The target was bacterial ureidoglycolate hydrolase.

Target sequence: MKTVHVQELSAEKFALYGTFADMLHAAGPHIGTDPIEFYRDMTTVYSPCASVGLSITKVYRRPLVIDTYKYHNTCAEAMLPLDGDTYIHVAPAGPADHVPYDEVEVFRVPKGTMVTLRPGVWHHGPFCVDTDSLQTLIILPERLYAYDCTVLTAPEADKLRIEA

Starting minibinder sequence: SLDLYANYDKLTPEQKVEFHEEMQRIFVRVLAAENEDVAKHYGMTIKEFLAQYAKNLEAQYKEKGFPFKQEIIDEEIAKV

Computed backbone of the complex, before any changes:
């Protein structure tokens, strides 16, 4: 089984996949000063739908084997690990008609750092790092699952092991 | 309307046709706006990338039984 090493988030290394922002240690442009500061638009989520759904993906500790992928064609997706660090797997959007397994990268996302994935980016359920379960806030257009979601399972030969 | 996205399962067949026509327009516009760097990564122009990705969209639509209209895709790519 081929391995993929975990990388730390950086703007350069994450550029093909999207953006990220540390929601626990906000910095950058803001409105106001002590005692109230508003850090505006730290990352953004494109949605064609006026209503966005706020959802939880809950995962349990499992073998660090990447076996499933999905993408969305018409929207971004935000992921915010709430209660622990996570590993996320990503690959660039198209143009192939199958998962680009040789392009898959894995990033450690700290608790409280939001990632926003570009439309078309391959990904799926995140992994626990040091907890028995992990809750990740997901922001997507309301009911996107009805019209813009397909989950693909990797053949055994294409499964990847995450190496921390 | 705003309700079309949230109420997809309740749409009439005619409303679903209109919805998927709009989704195809959004598909081209959003991918063009967000993926120029990805096209460059693959050694493609953004128009070449979109044309290739649209073949994947067509296959997905066929599998799910959604109406696909190549004319809409071609029109939107021409605007990029």
């Amino acid at each position: 089984m081929k391995t993929v090493h975990v990388q730390e988030l950086s703007a350069e290394k994450f550029a093909l996949y999207g953006t990220f922002a540390d929601m626990l240690h906000a910095a950058g442009p803001h409105i106001g000063t002590d005692p109230i500061e508003f850090y505006r638009d730290m990352t953004t989520v494109y949605s064609p739908c006026a209503s966005v759904g706020l959802s939880i993906t809950k995962v349990y500790r499992r073998p660090l084997v990447i076996d499933t992928y999905k993408y969305h064609n018409t929207c971004a997706e935000a992921m915010l690990p709430l209660d622990g660090d996570t590993y996320i797997h990503v690959a660039p959007a198209g143009p192939a008609d199958h998962v680009p397994y040789d392009e898959v990268e894995v990033f450690r996302v700290p608790k409280g750092t939001m990632v926003t994935l570009r439309p078309g980016v391959w990904h799926h359920g995140p992994f626990c790092v040091d907890t028995d379960s992990l809750q990740t806030l997901i922001i997507l257009p309301e009911r996107l699952y009805a019209y813009d979601c397909t989950v693909l399972t990797a053949p055994e030969a294409d499964k990847l092991r995450i190496e921390a | 309307s705003l309700d079309l996205y949230a109420n997809y399962d309740k749409l009439t067949p005619e409303q679903k046709v209109e919805f998927h026509e709009e989704m195809q327009r959004i598909f081209v516009r959003v991918l063009a706006a967000e993926n120029e760097d990805v096209a460059k990564h693959y050694g493609m122009t953004i128009k070449e990338f979109l044309a290739q990705y649209a073949k994947n969209l067509e296959a997905q639509y066929k599998e799910k039984g959604f109406p696909f209209k190549q004319e809409i895709i071609d029109e939107e790519i021409a605007k990029v």

Every structure and every effect on binding described here was predicted computationally, and none was measured.

The first variant carried Y53A in the binder's second helix, where the tyrosine had hydrogen-bonded to target N73 and rested against A93 and G94. Its predicted grip was neither tighter nor looser than that of the starting design, which remained the reference. Alanine only grazed target G94 and P95, suggesting that the tyrosine had added little overall.

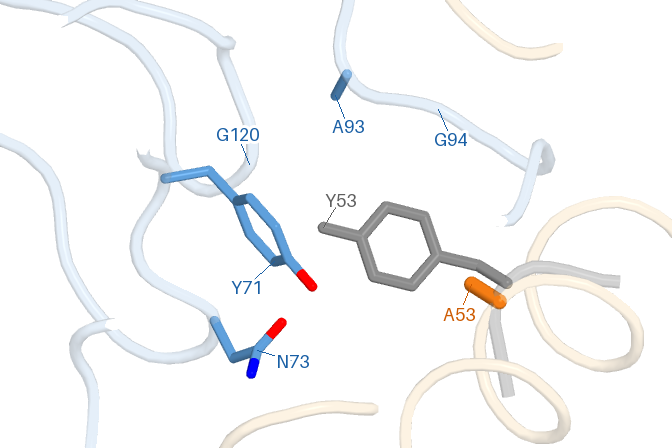
Y53A is shown near target N73, A93 and G94, with the old side chain gray, the new one orange and target residues blue. The close-ups each come from a single predicted structure, whose polar contacts are dashed; the text counts only contacts that most of the models share.

Y42F removed the hydroxyl from a first-helix ring that lay against target P92 and P95. The modelled complex stayed about as strong as before. Phenylalanine kept both prolines and also met target G94, so the ring probably mattered more than its hydroxyl.

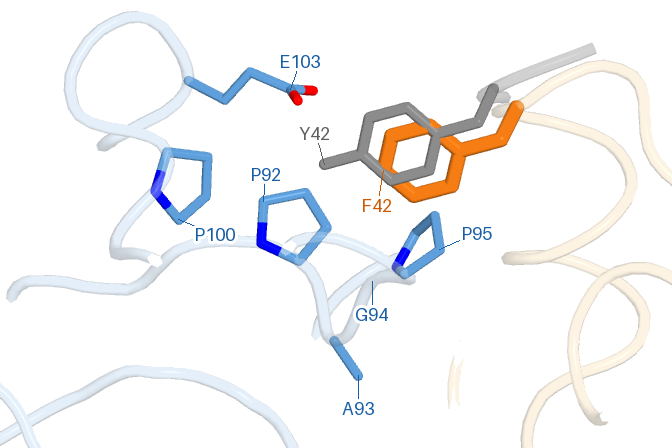
Y42F is shown near target P92, G94 and P95.

D37N neutralized a first-helix aspartate at the fringe of target L16 and R118. Predicted binding was essentially unaffected. Asparagine merely brushed those residues and target A15, apparently too remote for the charge to count.

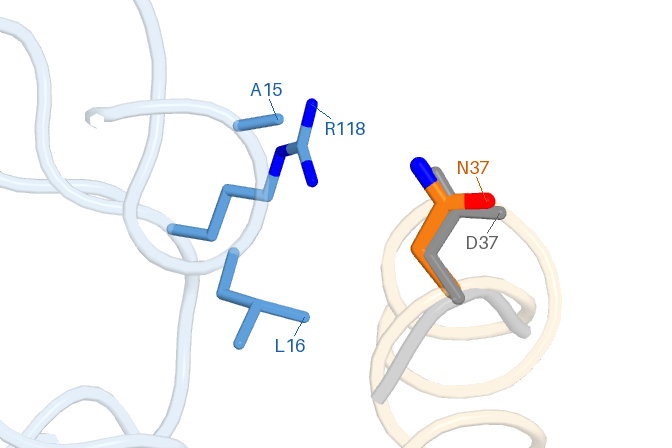
D37N is shown near target A15, L16 and R118.

The next variant combined E34P, D37N and Y53F. Binder E34 had touched target P119 and held R118 through a salt bridge and a backbone hydrogen bond, while D37 was peripheral and Y53 bonded to target N73. With these substitutions in place, the target was predicted to be engaged about as well as by the reference. Proline lost the salt bridge but kept the backbone bond, and asparagine bonded to the backbone of target A15. Phenylalanine gave up the N73 bond but added target Y71 and G120. Gains may have offset losses.

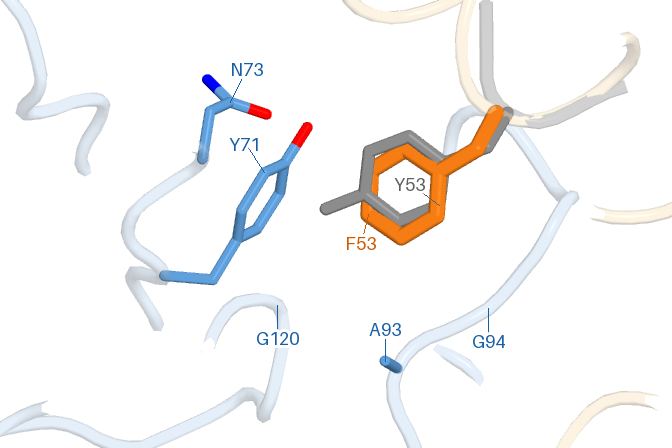
Y53F is shown near target Y71, N73 and G120.

A6W, M23W and Q52M were introduced together. Binder loop residue A6 had touched target E142 and made a backbone hydrogen bond with R143. In the first helix M23 had leaned on target T74 and Y147, and in the second Q52 met target P95. Predicted binding fell steeply. The binder could not be placed reliably, so no contacts explained the loss, although tryptophan may have been too bulky at either site.

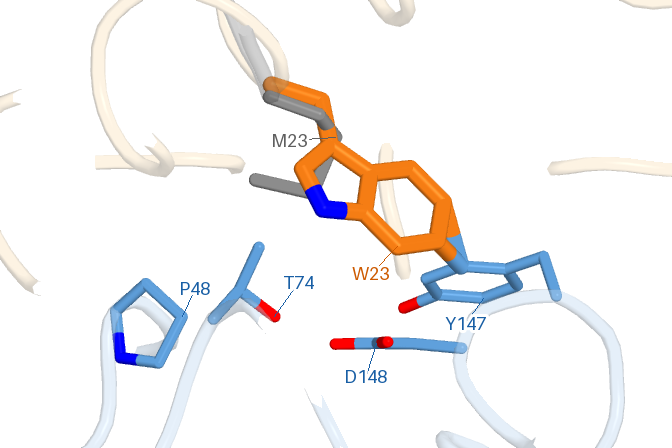
M23W is shown near target T74 and Y147.

Y5F altered a binder loop tyrosine adjoining target P48 and C49. The variant's computed grip hardly changed. Phenylalanine retained both neighbours and reached target Y147, implying that this hydroxyl was also dispensable.

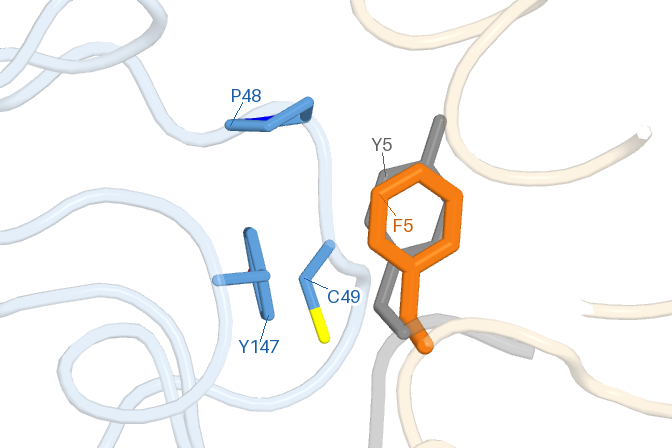
Y5F is shown near target P48, C49 and Y147.

H41I, N56W and F66L came next. First-helix H41 had touched target L16 and hydrogen-bonded to E103. Second-helix N56 had bonded to the backbone of target P95 and A96, and loop residue F66 lay against target Y147. Owing to these substitutions, the modelled complex weakened greatly. No dependable arrangement emerged, leaving lost hydrogen bonds, crowding by tryptophan and a missing aromatic contact as possible causes.

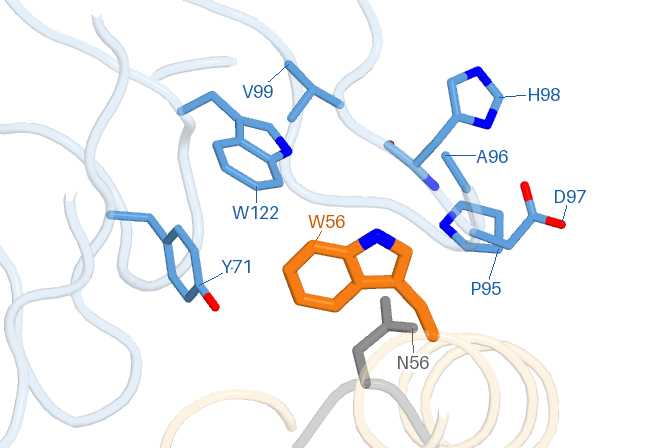
N56W is shown near target P95, A96 and D97.

Q52F replaced the second-helix glutamine resting on target P95. Binding was predicted to be largely unaffected, and the starting design was still the reference. The ring met the same proline, while hydrogen bonds from binder Y53 to target N73 and from binder N56 to target P95 disappeared, perhaps cancelling any benefit.

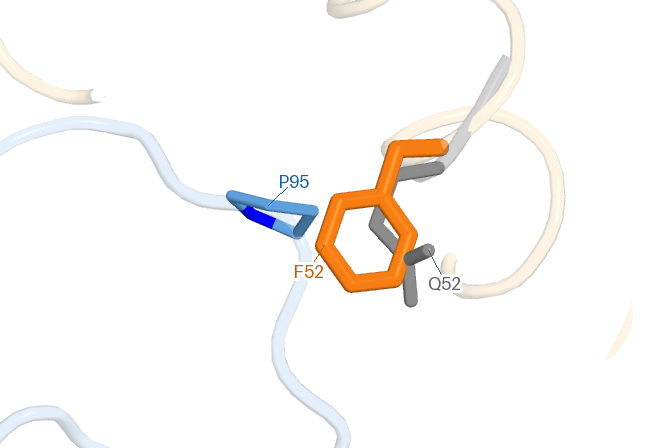
Q52F is shown beside target P95.

V38F enlarged a first-helix valine that had scarcely reached target L16, P92 and A93. In the prediction, the target was engaged better than by the reference, and this variant took over that role. Phenylalanine settled against those residues as well as target R118 and V121, probably filling a largely nonpolar space that valine had left open. Elsewhere, binder V30 gained target T74, while binder H41 and F49 lost target L16 and A93, respectively.

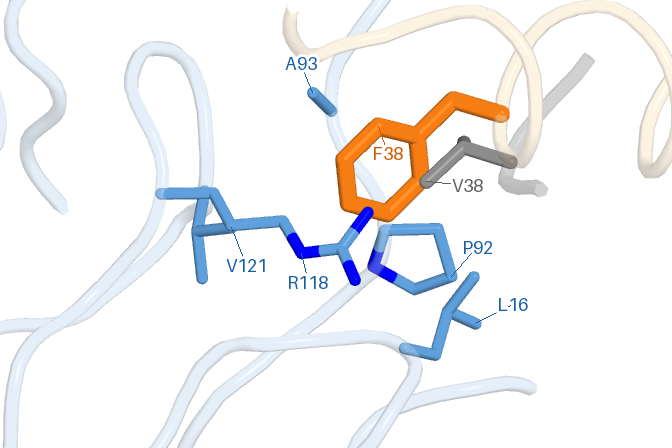
V38F is shown among target L16, P92, A93, R118 and V121.

On that background, Y53R replaced the tyrosine that bonded to target N73 and now lay against Y71 and G94. Predicted binding rose sharply, and the variant became the reference. Arginine preserved the N73 bond and added one to the backbone of target G94. Binder L31 also reached target N73, and binder Q60 bonded to target D97. Since alanine had matched tyrosine here, the gain plausibly came from a long, flexible hydrogen-bond donor bridging N73 and G94.

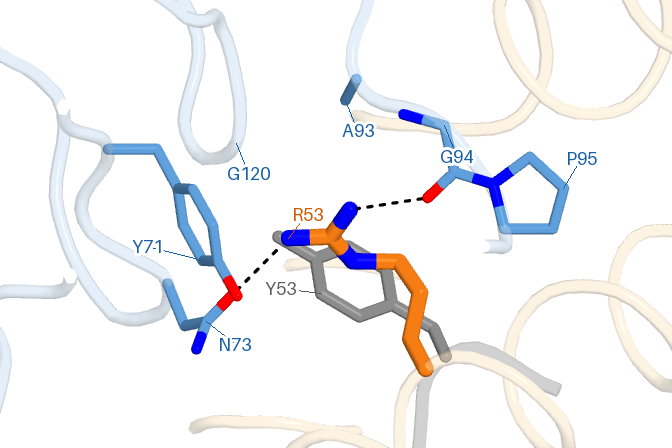
Y53R is shown near target Y71, N73 and G94.

V30D, H41N and Q60H were then combined. First-helix V30 had sat against target Y46, T74 and P119, and binder H41 had touched target P92 and bonded to E103. Second-helix Q60 had bonded to target Y71, D97 and T150. The variant's predicted grip loosened severely. Aspartate kept valine's neighbours and bonded to the backbone of target C75, but asparagine made no lasting contact and histidine lost glutamine's bonds. Burying a charge at position 30 may have been costly, as may losing H41, but neither was tested alone.

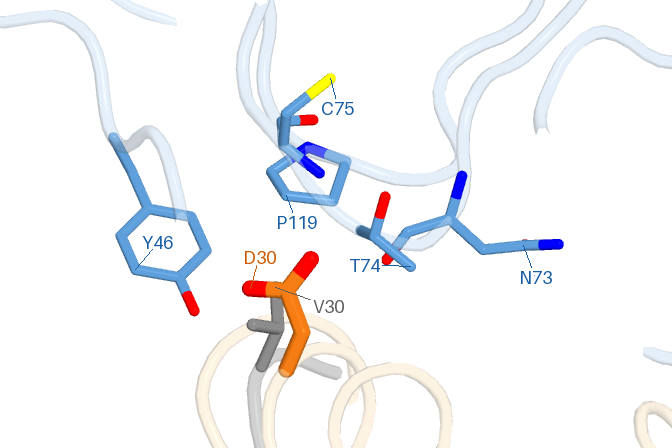
V30D is shown near target Y46, T74, C75 and P119.

F49L, R53F and N56L all lay in the second helix. F49 had covered target G94 and P95, R53 had bridged target N73 and G94, and N56 had bonded to the backbone of target P95. The computed complex became far weaker, and its geometry was too uncertain to interpret. Losing arginine's hydrogen bonds was a likely contributor, though the leucines could have shared responsibility.

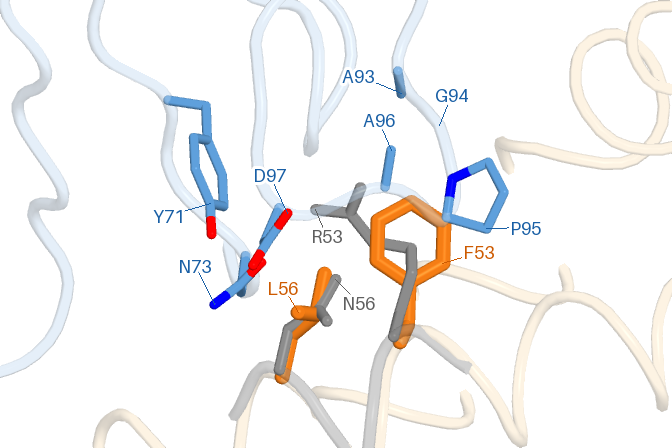
R53F and N56L are shown near target N73, G94, P95 and D97.

Q60M alone removed the glutamine that bonded to target Y71, D97 and T150. Predicted binding was about the same, and the reference was retained. Methionine only skimmed target Y147 and T150, while binder N56 acquired a bond to target D97. Either that bond compensated, or glutamine's bonds had offered little advantage over bonds to water.

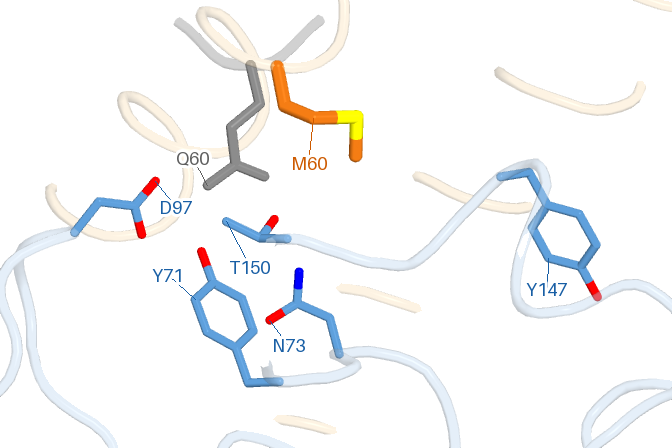
Q60M is shown near target Y71, D97 and T150.

Q60M was then joined by M23L and N56M. Binder M23 had contacted target T74 and Y147, and binder N56 had touched target A96 and D97 while bonding to P95. The target was predicted to be engaged better than by the reference, and all three substitutions were carried forward. L23 kept the same partners and M60 remained marginal, but M56 traded the backbone bond for contact along target Y71, P95, A96 and D97. Binder L2 also met target P48, and binder D3 bonded to the backbone of target A50. Because Q60M alone had been neutral, the gain probably involved M23L, N56M or both.

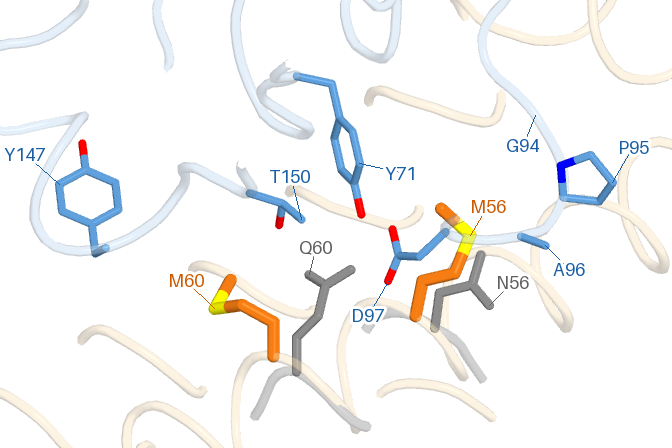
N56M and Q60M are shown near target Y71, P95, D97 and T150.

F38V restored valine in place of the ring that touched target L16, P92, A93, R118 and V121. Predicted binding fell, so the reference kept phenylalanine. Valine held only A93, and the contacts of binder H41 and Y42 shifted. The reversal supported the inference that this space needed filling.

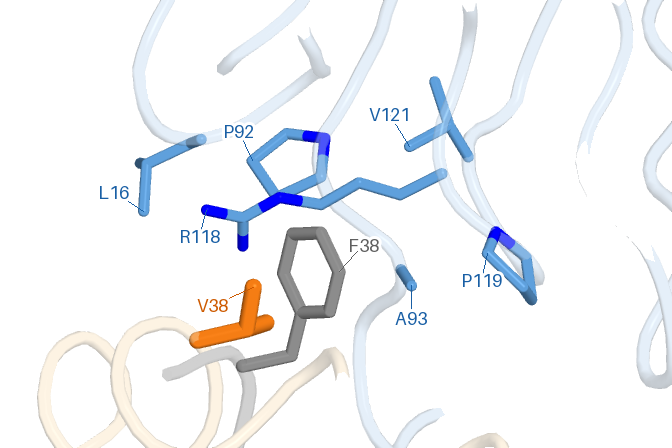
F38V is shown among target L16, P92, A93, R118 and V121.

The best design overall carried M23L, V38F, Y53R, N56M and Q60M, and was predicted to bind far better than the starting design.

Its sequence: SLDLYANYDKLTPEQKVEFHEELQRIFVRVLAAENEDFAKHYGMTIKEFLAQRAKMLEAMYKEKGFPFKQEIIDEEIAKV

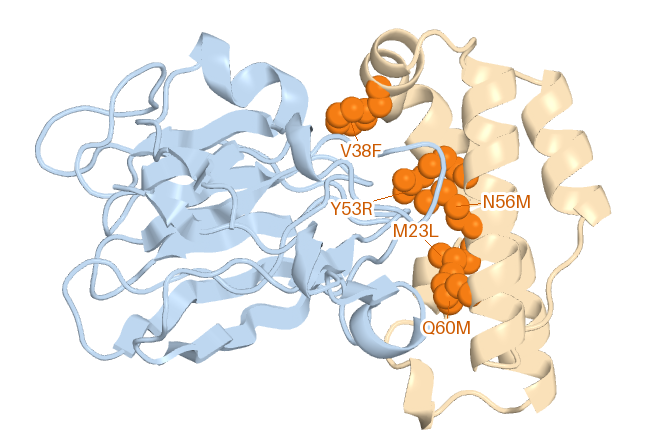
The whole final complex is shown with the target pale blue, the binder pale orange and side chains that differ from the start as orange spheres.

For this target, the predictions most clearly favored an aromatic ring at binder position 38, between target L16, P92 and V121, and arginine at 53, bonding to target N73 and the G94 backbone. Leucine at 23, against target T74 and Y147, and methionine at 56, along target Y71 and P95 to D97, were favored as part of a combination. Around these, the best model placed binder Y8, F19 and F66 on target Y147, binder V30 and L31 on target P119, and binder Y42 and F49 on target P95. Binder positions 5, 37, 42, 52 and 60 tolerated the single substitutions tried. The predictions argued against shrinking position 38 to valine. Less certainly, because the evidence came from combined substitutions, they disfavored tryptophan at 6, 23 or 56, a buried charge at 30, and the loss of H41, F49, R53 or F66.